Nanobody replacements against a Bacteroidales DUF1593 protein

The surface this nanobody covers on its target, a DUF1593 domain-containing protein from Bacteroidales, is a largely hydrophobic helical face bordered by a loop and a strand. All structures here are computed, and each statement about binding is a prediction from a modeled interface, not a measurement.

Target sequence: MKKVLFFFFFLTAWSLYSEAQVANEDKHRLIVTTDLGGTDPDDIQSMIHLLLCSNVIDIEGLISSQVWMDDPDKTAKISEVVEQFGEVLPRLNKHAEGDPSLNQLRAIIKRGQPSSNMTGVGQDKDSPGSELIISVVDKKKDQRPVWLAAWGGMNTIAQALWKVKHTRSEKDLKKFTAKIRIYDV

Starting nanobody: EVQLVESGGGLVQPGGSLRLSCAASGSISIINTMAWYRQAPGKGRELVAGIILVVQKNYADSVKGRFTISRDNAKNTLYLQMNSLRPEDTAVYYCAFEDFVAAGEDEFDYWGQGTLVTVSS

Predicted structure:
Amino acid sequence: MKKVLFFFFFLTAWSLYSEAQVANEDKHRLIVTTDLGGTDPDDIQSMIHLLLCSNVIDIEGLISSQVWMDDPDKTAKISEVVEQFGEVLPRLNKHAEGDPSLNQLRAIIKRGQPSSNMTGVGQDKDSPGSELIISVVDKKKDQRPVWLAAWGGMNTIAQALWKVKHTRSEKDLKKFTAKIRIYDV
Amino acid sequence: EVQLVESGGGLVQPGGSLRLSCAASGSISIINTMAWYRQAPGKGRELVAGIILVVQKNYADSVKGRFTISRDNAKNTLYLQMNSLRPEDTAVYYCAFEDFVAAGEDEFDYWGQGTLVTVSS
């Protein structure tokens, strides 16, 4: 339900903008953290719907994060959904421009924090997912805000912020945080 | 720069309920972490529950299913609903605040004065 409301809000706002912008594309930047198939059975359907919108959303991260308990790493599950999407991608390219390549989608699948609580956040606890968040936000050539959608896995977002807070000046932390938008689903 | 005022403590019988409030004022970042800690006489201070980055709830095992943390972002107020209270819940309860994120007790810079909860027959 919450992921459907996020998807509806995000897409309706974007659809209204996109109808006016045939020649000038200004996609939202998005990173998703998810337990994919954890406690919310709609996660797989939500991921497929997100990927179907990839021509109007710049998807820059698909991060597997642990929730509730010590779940297995879910990057393989995200990869399965991306490969399934890849089977339809040639037909999508015939009808819309701006879809990512399958290789681009594969490259943004990262493992996040292994623990669901704050015991998994702190010094020496960086993950590929938390580092991806930092590198995406730090892209100087792209000044657009980065949306961080937590479909479970807020802990990976917390680790990214923890590292920036503890390694940068207050001024640089404020610059980093001004560029992010956090949405919990 | 941030002031925290706790309220809602008191004396209650075992099995009873209390609701604690913590009003935060001053320079409140949009992205922050707030938590409830408690300290029983002669013991160290321990985490009860927290809300990380304004959204993610975390509970100590000893209170799961009995306590509910929540917040009102418009009022910058943190709540702790305490149900099925036990004598071992007797403590001074402290509200803690940190800009952005805090991974543990020593990373919170702002603390309230505390509110006493006594659970006794």

Numbering runs sequentially along each chain, not by an antibody scheme. Below, residues numbered up to 107 are the binder's, and those from 116 onward are the target's.

Initially, CDR1 touches the target's Ile180, while CDR2 covers Met118 and the helix from Met154 to Leu161. CDR3 reaches Trp162, Lys165 and Leu173. Each mutant is made from and compared with the working design, meaning the best so far.

The first mutant carries Leu53→Gly, Gln56→Tyr, Ala102→Gly and Ala103→Pro, and is predicted to be a far worse binder than the starting design. Leu53 originally lies against the target's Met154, Ile157, Ala158 and Leu161, with Gln56 also on Met154. Glycine would strip away much of that hydrophobic cover, though the mutant has no reliable pose to confirm this.

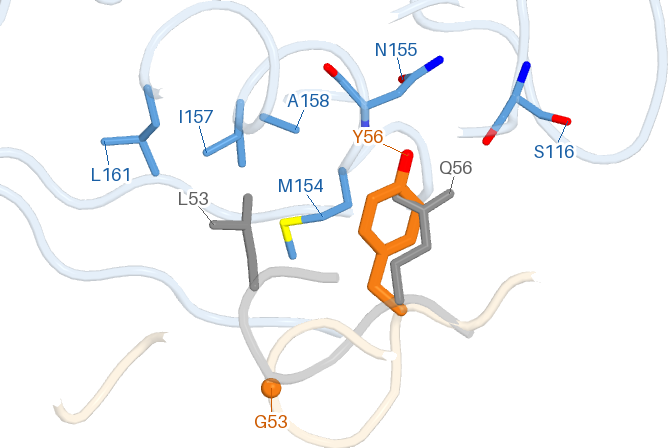
Gln56→Tyr and Leu53→Gly on the earlier pose near Met154 and Leu161, with old side chains gray, new ones orange and target residues blue. These views use one predicted model apiece and draw its polar contacts as dashes; the text counts only contacts that most of the models share.

As I read the prediction, Ile31→Phe with Ala103→Pro is a loss for binding. Ile31 in CDR1 rests on the target's Ile180, and Ala103 in CDR3 on Val121. An aromatic ring may fit poorly where isoleucine sat, but the new contacts are uncertain.

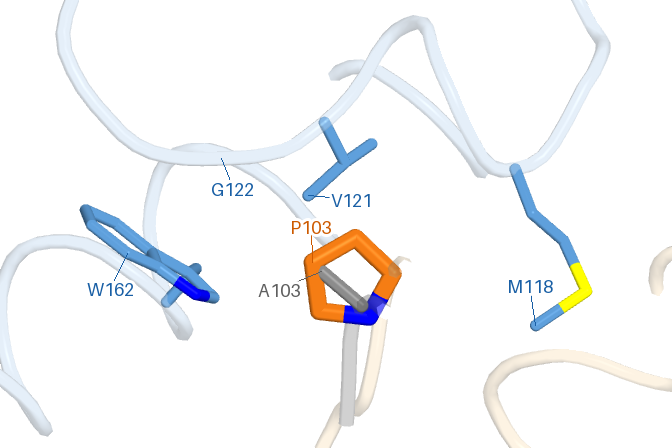
Ala103→Pro beside the target's Val121 and Trp162.

Taken as a pair, Ala103→Leu and Glu107→Met are expected to make binding less tight. Methionine cannot keep the hydrogen bond that Glu107's carboxylate makes with the target's Trp162, and leucine needs more room beside Val121. Either could matter, and no dependable pose emerges.

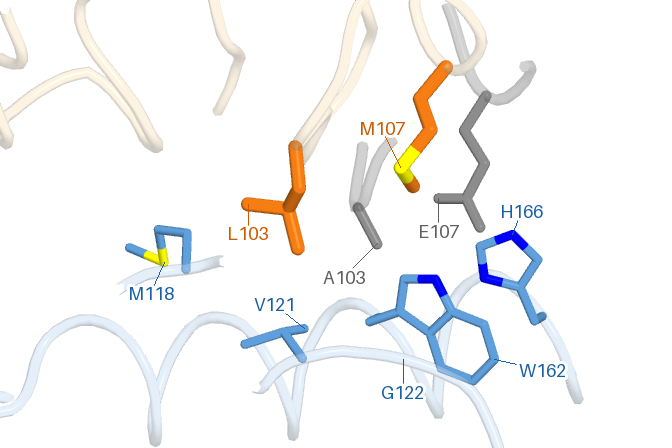
Ala103→Leu and Glu107→Met near the target's Val121, Trp162 and His166.

The short version for Gln56→Ile with Val101→Gln: much worse predicted binding. Gln56 normally meets the target's Met154, while Val101 in CDR3 sits against Leu161 and Trp162. The mutant cannot be placed reliably, but a polar amide seems ill suited to valine's greasy spot.

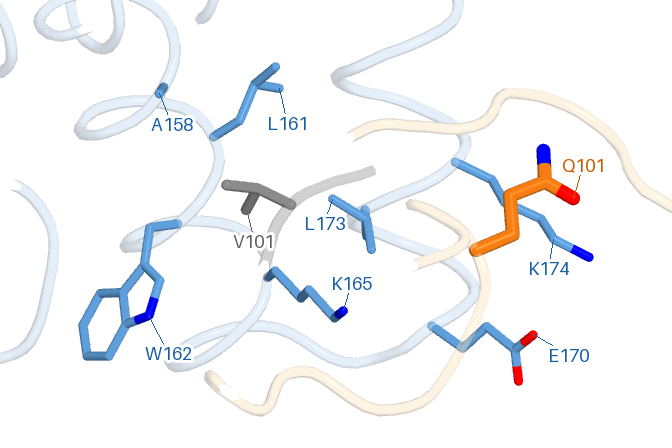
Val101→Gln on the earlier pose, near the target's Leu161, Trp162 and Lys165.

After Val101→Phe and Ala103→Leu, the computed affinity is far lower. Both replacements stay hydrophobic but add bulk where small side chains met the target's Leu161, Trp162 and Val121. Crowding is plausible, although the new arrangement is unresolved.

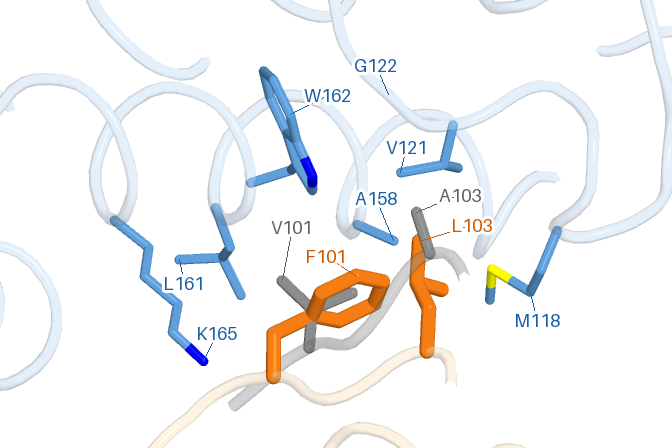
Val101→Phe and Ala103→Leu near the target's Val121, Leu161 and Trp162.

In terms of predicted binding, combining Ile52→Pro, Phe100→Leu, Ala102→Gly and Glu107→Asn is a large step backward. This alters the side chains facing the target's Met118 (Ile52), Leu173 and Thr177 (Phe100), and Trp162 (Glu107). With no trustworthy pose, the contacts cannot single out a cause.

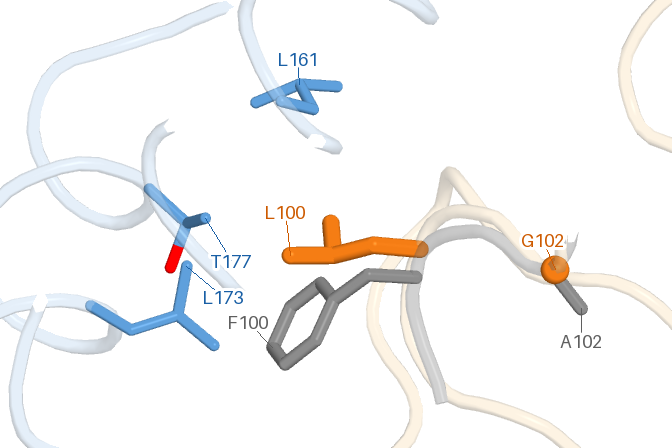
Phe100→Leu and Ala102→Gly with the target's Leu161, Leu173 and Thr177.

Against this target, the Asp99→Asn and Ala102→Pro mutant is modeled as a far worse binder. Asp99 hydrogen-bonds to the target's Lys165 through its backbone, which asparagine could also do, and Ala102 only grazes Met118. The mutant's placement is uncertain, so distortion of CDR3 by proline remains a guess.

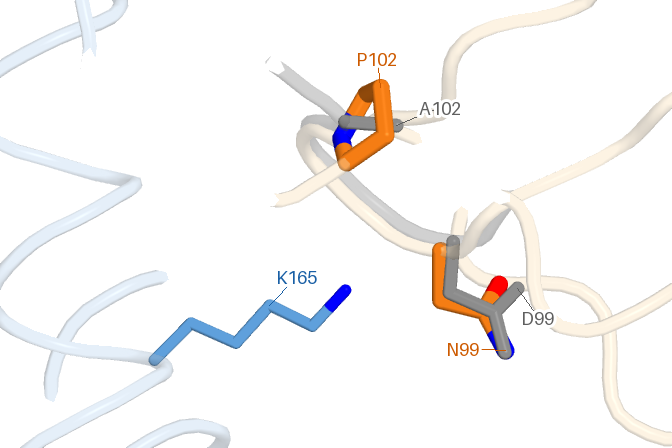
Asp99→Asn and Ala102→Pro with the target's Lys165.

The way I see it, the set Ile52→Phe, Val54→Ser, Phe100→Tyr and Ala103→Pro is a predicted gain for binding. Phe52 keeps the contact with the target's Met118, and aromatic rings often pair well with methionine. Tyr100 stays on Leu173 and Thr177, Ser54 has no steady partner, and Pro103 leaves Val121 to brush Trp162. Leu53 gains Ile182, while Val101 loses Trp162 and its backbone bond to Lys165, and Glu107 loses its hydrogen bond to Trp162. This mixed exchange credits no single replacement. All four enter the working design.

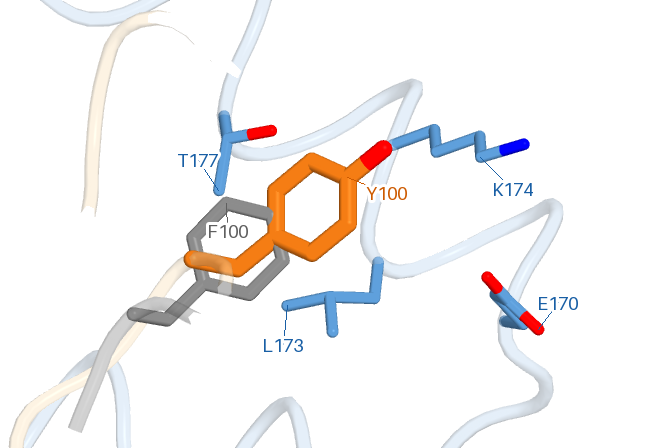
Phe100→Tyr beside the target's Leu173 and Thr177.

Taken together, Ile31→Leu and Leu53→Met are expected to weaken binding greatly. In the working design, Ile31 touches the target's Thr177, Ile180 and Ile182, and Leu53 spans the helix and Ile182. Both positions remain hydrophobic, suggesting a problem of shape, but there is no firm pose to inspect.

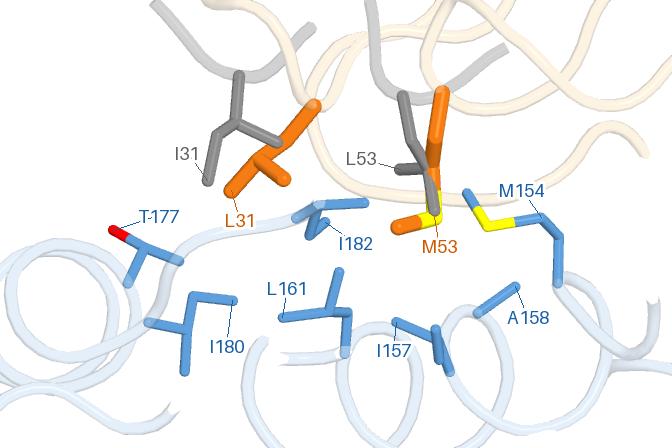
Leu53→Met and Ile31→Leu near the target's Met154, Ile180 and Ile182.

The short version for Ile31→Arg with Val101→Ile: far worse modeled binding. Arginine brings charge toward the target's Ile180 and Ile182, and isoleucine enlarges a side chain now resting on Lys165. Burying that charge could be costly, though the new contacts are unknown.

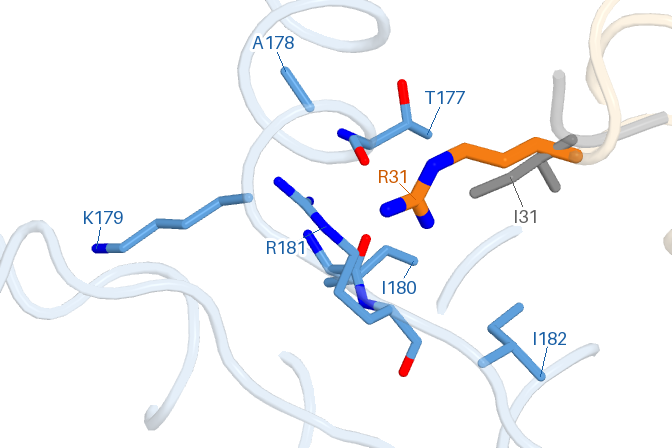
Ile31→Arg on the earlier pose, near the target's Thr177, Ile180 and Ile182.

After Ser54→Arg and Tyr100→Phe, the predicted affinity is lower. Position 54 still has no lasting target contact, the ring at 100 stays on Leu173 and Thr177, and Val101 even regains Trp162. The contacts do not explain this loss.

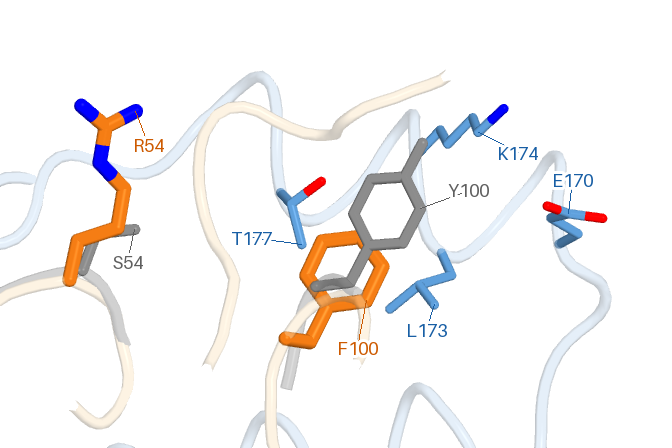
Tyr100→Phe and Ser54→Arg with the target's Leu173 and Thr177.

For computed binding, the combination of Phe52→Val, Leu53→Ile, Gln56→Val and Tyr100→Pro is a major step backward. The rings facing the target's Met118 and Leu173 disappear, and beta-branched side chains replace those on Met154. Reduced packing is a reasonable inference, but the model settles on no clear pose.

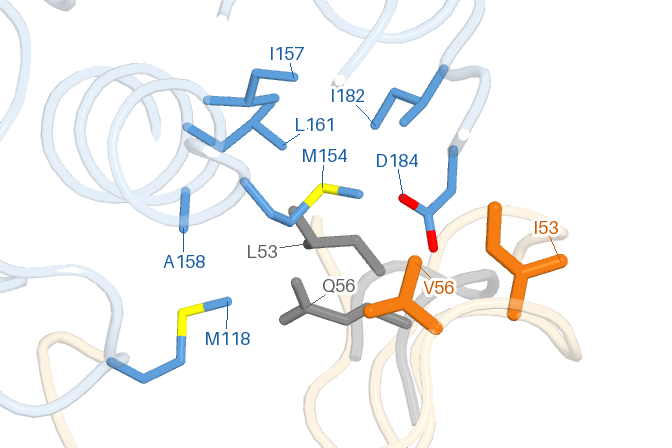
Leu53→Ile and Gln56→Val on the earlier pose, near the target's Met154 and Leu161.

The Phe52→Pro and Gly104→Arg mutant is predicted to be a far worse binder than the working design. Proline removes the ring on the target's Met118 and restricts the CDR2 backbone. Arginine adds bulk and charge where glycine just skimmed Met118 and Val121. Either may disrupt the fit, which cannot be modeled with confidence.

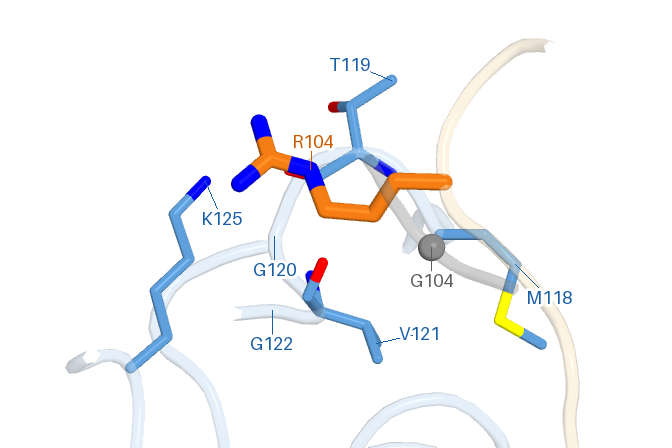
Gly104→Arg on the earlier pose, near the target's Met118 and Val121.

As I read the model, the set Phe52→Tyr, Val101→Leu, Gly104→Phe and Asp106→Gln is a large predicted loss. The binder shifts, with Tyr52 still on the target's Met118 and Phe104 finding no steady partner. Leu101 moves from Lys165 to Met154, Ala158 and Leu161, and Gln106 gains hydrogen bonds to Trp162 and the Val121 backbone. However, Leu53 loses Ala158 and Leu161, Tyr100 trades Leu173 for Trp162, and Asp99 approaches the like-charged Glu170. Lost packing and repulsion may outweigh the new bonds.

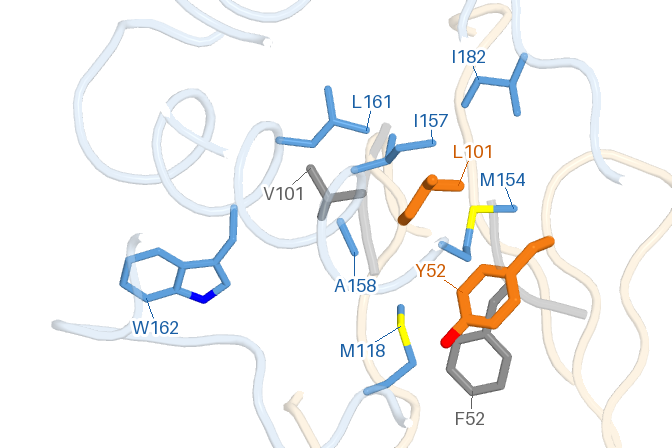
Val101→Leu and Phe52→Tyr near the target's Met118, Met154 and Leu161.

Taken as a pair, Tyr100→Trp and Asp106→Ser are expected to give much looser binding. Asp106 has no steady target contact, whereas Tyr100 lies on Leu173 and Thr177. Tryptophan may be too large there, but without a credible pose, an effect of serine on the loop is also possible.

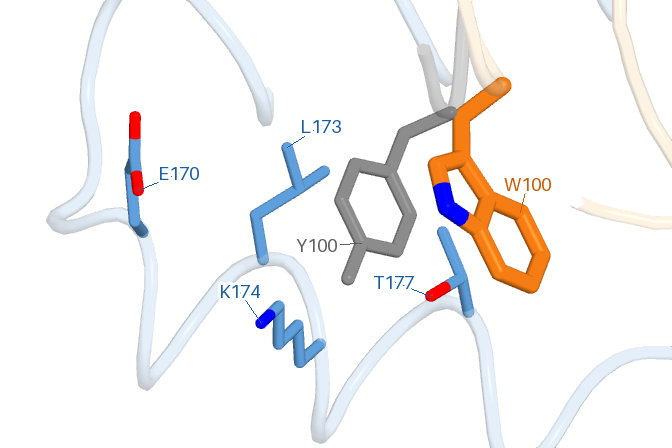
Tyr100→Trp beside the target's Leu173 and Thr177.

The short version for Leu53→Met with Gln56→Glu: better predicted binding. The pose shifts, and Met53 keeps only the target's Ile182 among leucine's partners, while Phe52 takes over Met154, Ala158 and Leu161. Glu56 retains Met154 and adds Asn117, Met118 and Asn155, a partly polar patch that may suit a carboxylate. Met53 also appeared in a losing mutant with Ile31→Leu, so the accompanying replacement seems to matter. Both new residues join the working design.

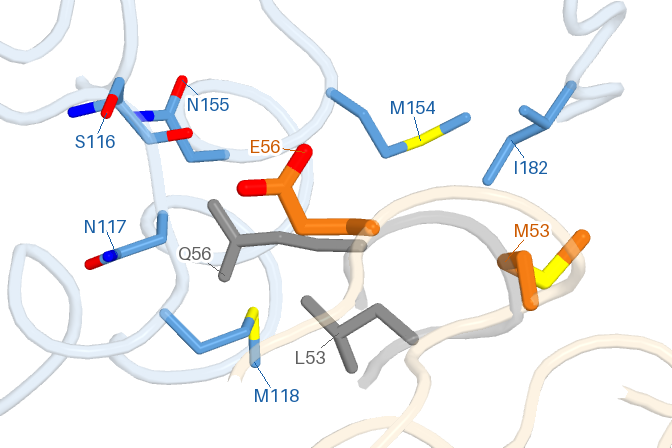
Gln56→Glu and Leu53→Met, with the old binder laid onto the new pose, near the target's Asn117, Met154 and Ile182.

After Lys57→Pro and Glu98→Ser, the computed affinity is higher. Position 57 in CDR2 only brushes the target's Asn117 before and after, and Ser98 in CDR3 gives up a salt bridge to Lys165. Val55 gains Asn117 and Met118, and Met53 moves from Ile182 to Asp184, while Ile31 loses Ile180 and Phe52 loses Leu161. The benefit looks indirect, perhaps from proline holding CDR2 in a useful shape. Both replacements are kept.

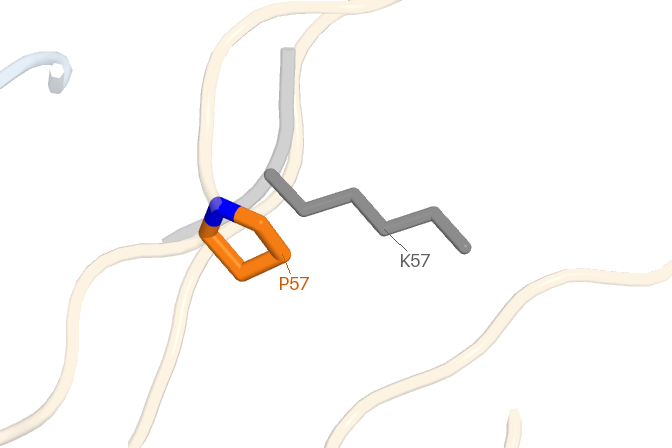
A close-up of Lys57→Pro in the binder.

This last mutant is the best overall, with a confidently modeled interface and far better predicted binding than the start. It carries Ile52→Phe, Leu53→Met, Val54→Ser, Gln56→Glu, Lys57→Pro, Glu98→Ser, Phe100→Tyr and Ala103→Pro.

Final nanobody: EVQLVESGGGLVQPGGSLRLSCAASGSISIINTMAWYRQAPGKGRELVAGIFMSVEPNYADSVKGRFTISRDNAKNTLYLQMNSLRPEDTAVYYCAFSDYVAPGEDEFDYWGQGTLVTVSS

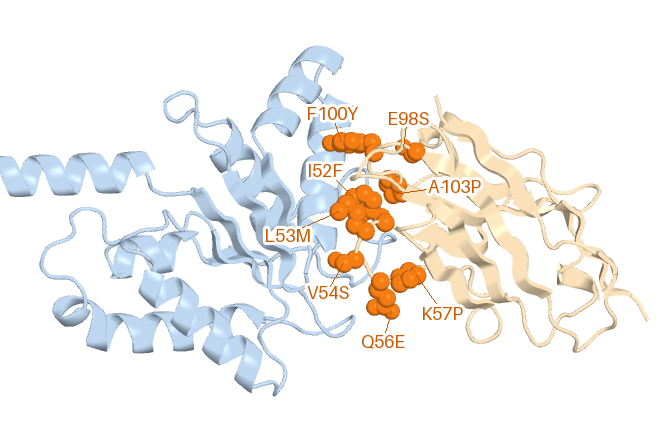
The final complex, with the target pale blue, the binder pale orange and side chains that differ from the start as orange spheres.

The predictions favor a hydrophobic center with polar edges. In CDR2, that means aromatic Phe52 on the target's Met118, Met154 and Ala158, supported by nonpolar Met53 and Val55 around Met154. At the edges, Ser54 hydrogen-bonds to Asp184 and Glu56 to Ser116. CDR1 contributes aliphatic Ile31 against Ile182.

In CDR3, they favor Tyr100, which lies against the target's Leu161, Lys165 and Leu173 and hydrogen-bonds to the Leu161 backbone. Compact Val101 and Pro103 meet Trp162, and Glu107 hydrogen-bonds to Trp162 and His166.

The predictions argue against replacing the binder's Ile31, Val101, Ala102 or Glu107, against bulk at 104, and against proline at 52 or 100, glycine at 53 and tryptophan at 100. Every replacement came with others, so these preferences describe combinations rather than isolated effects.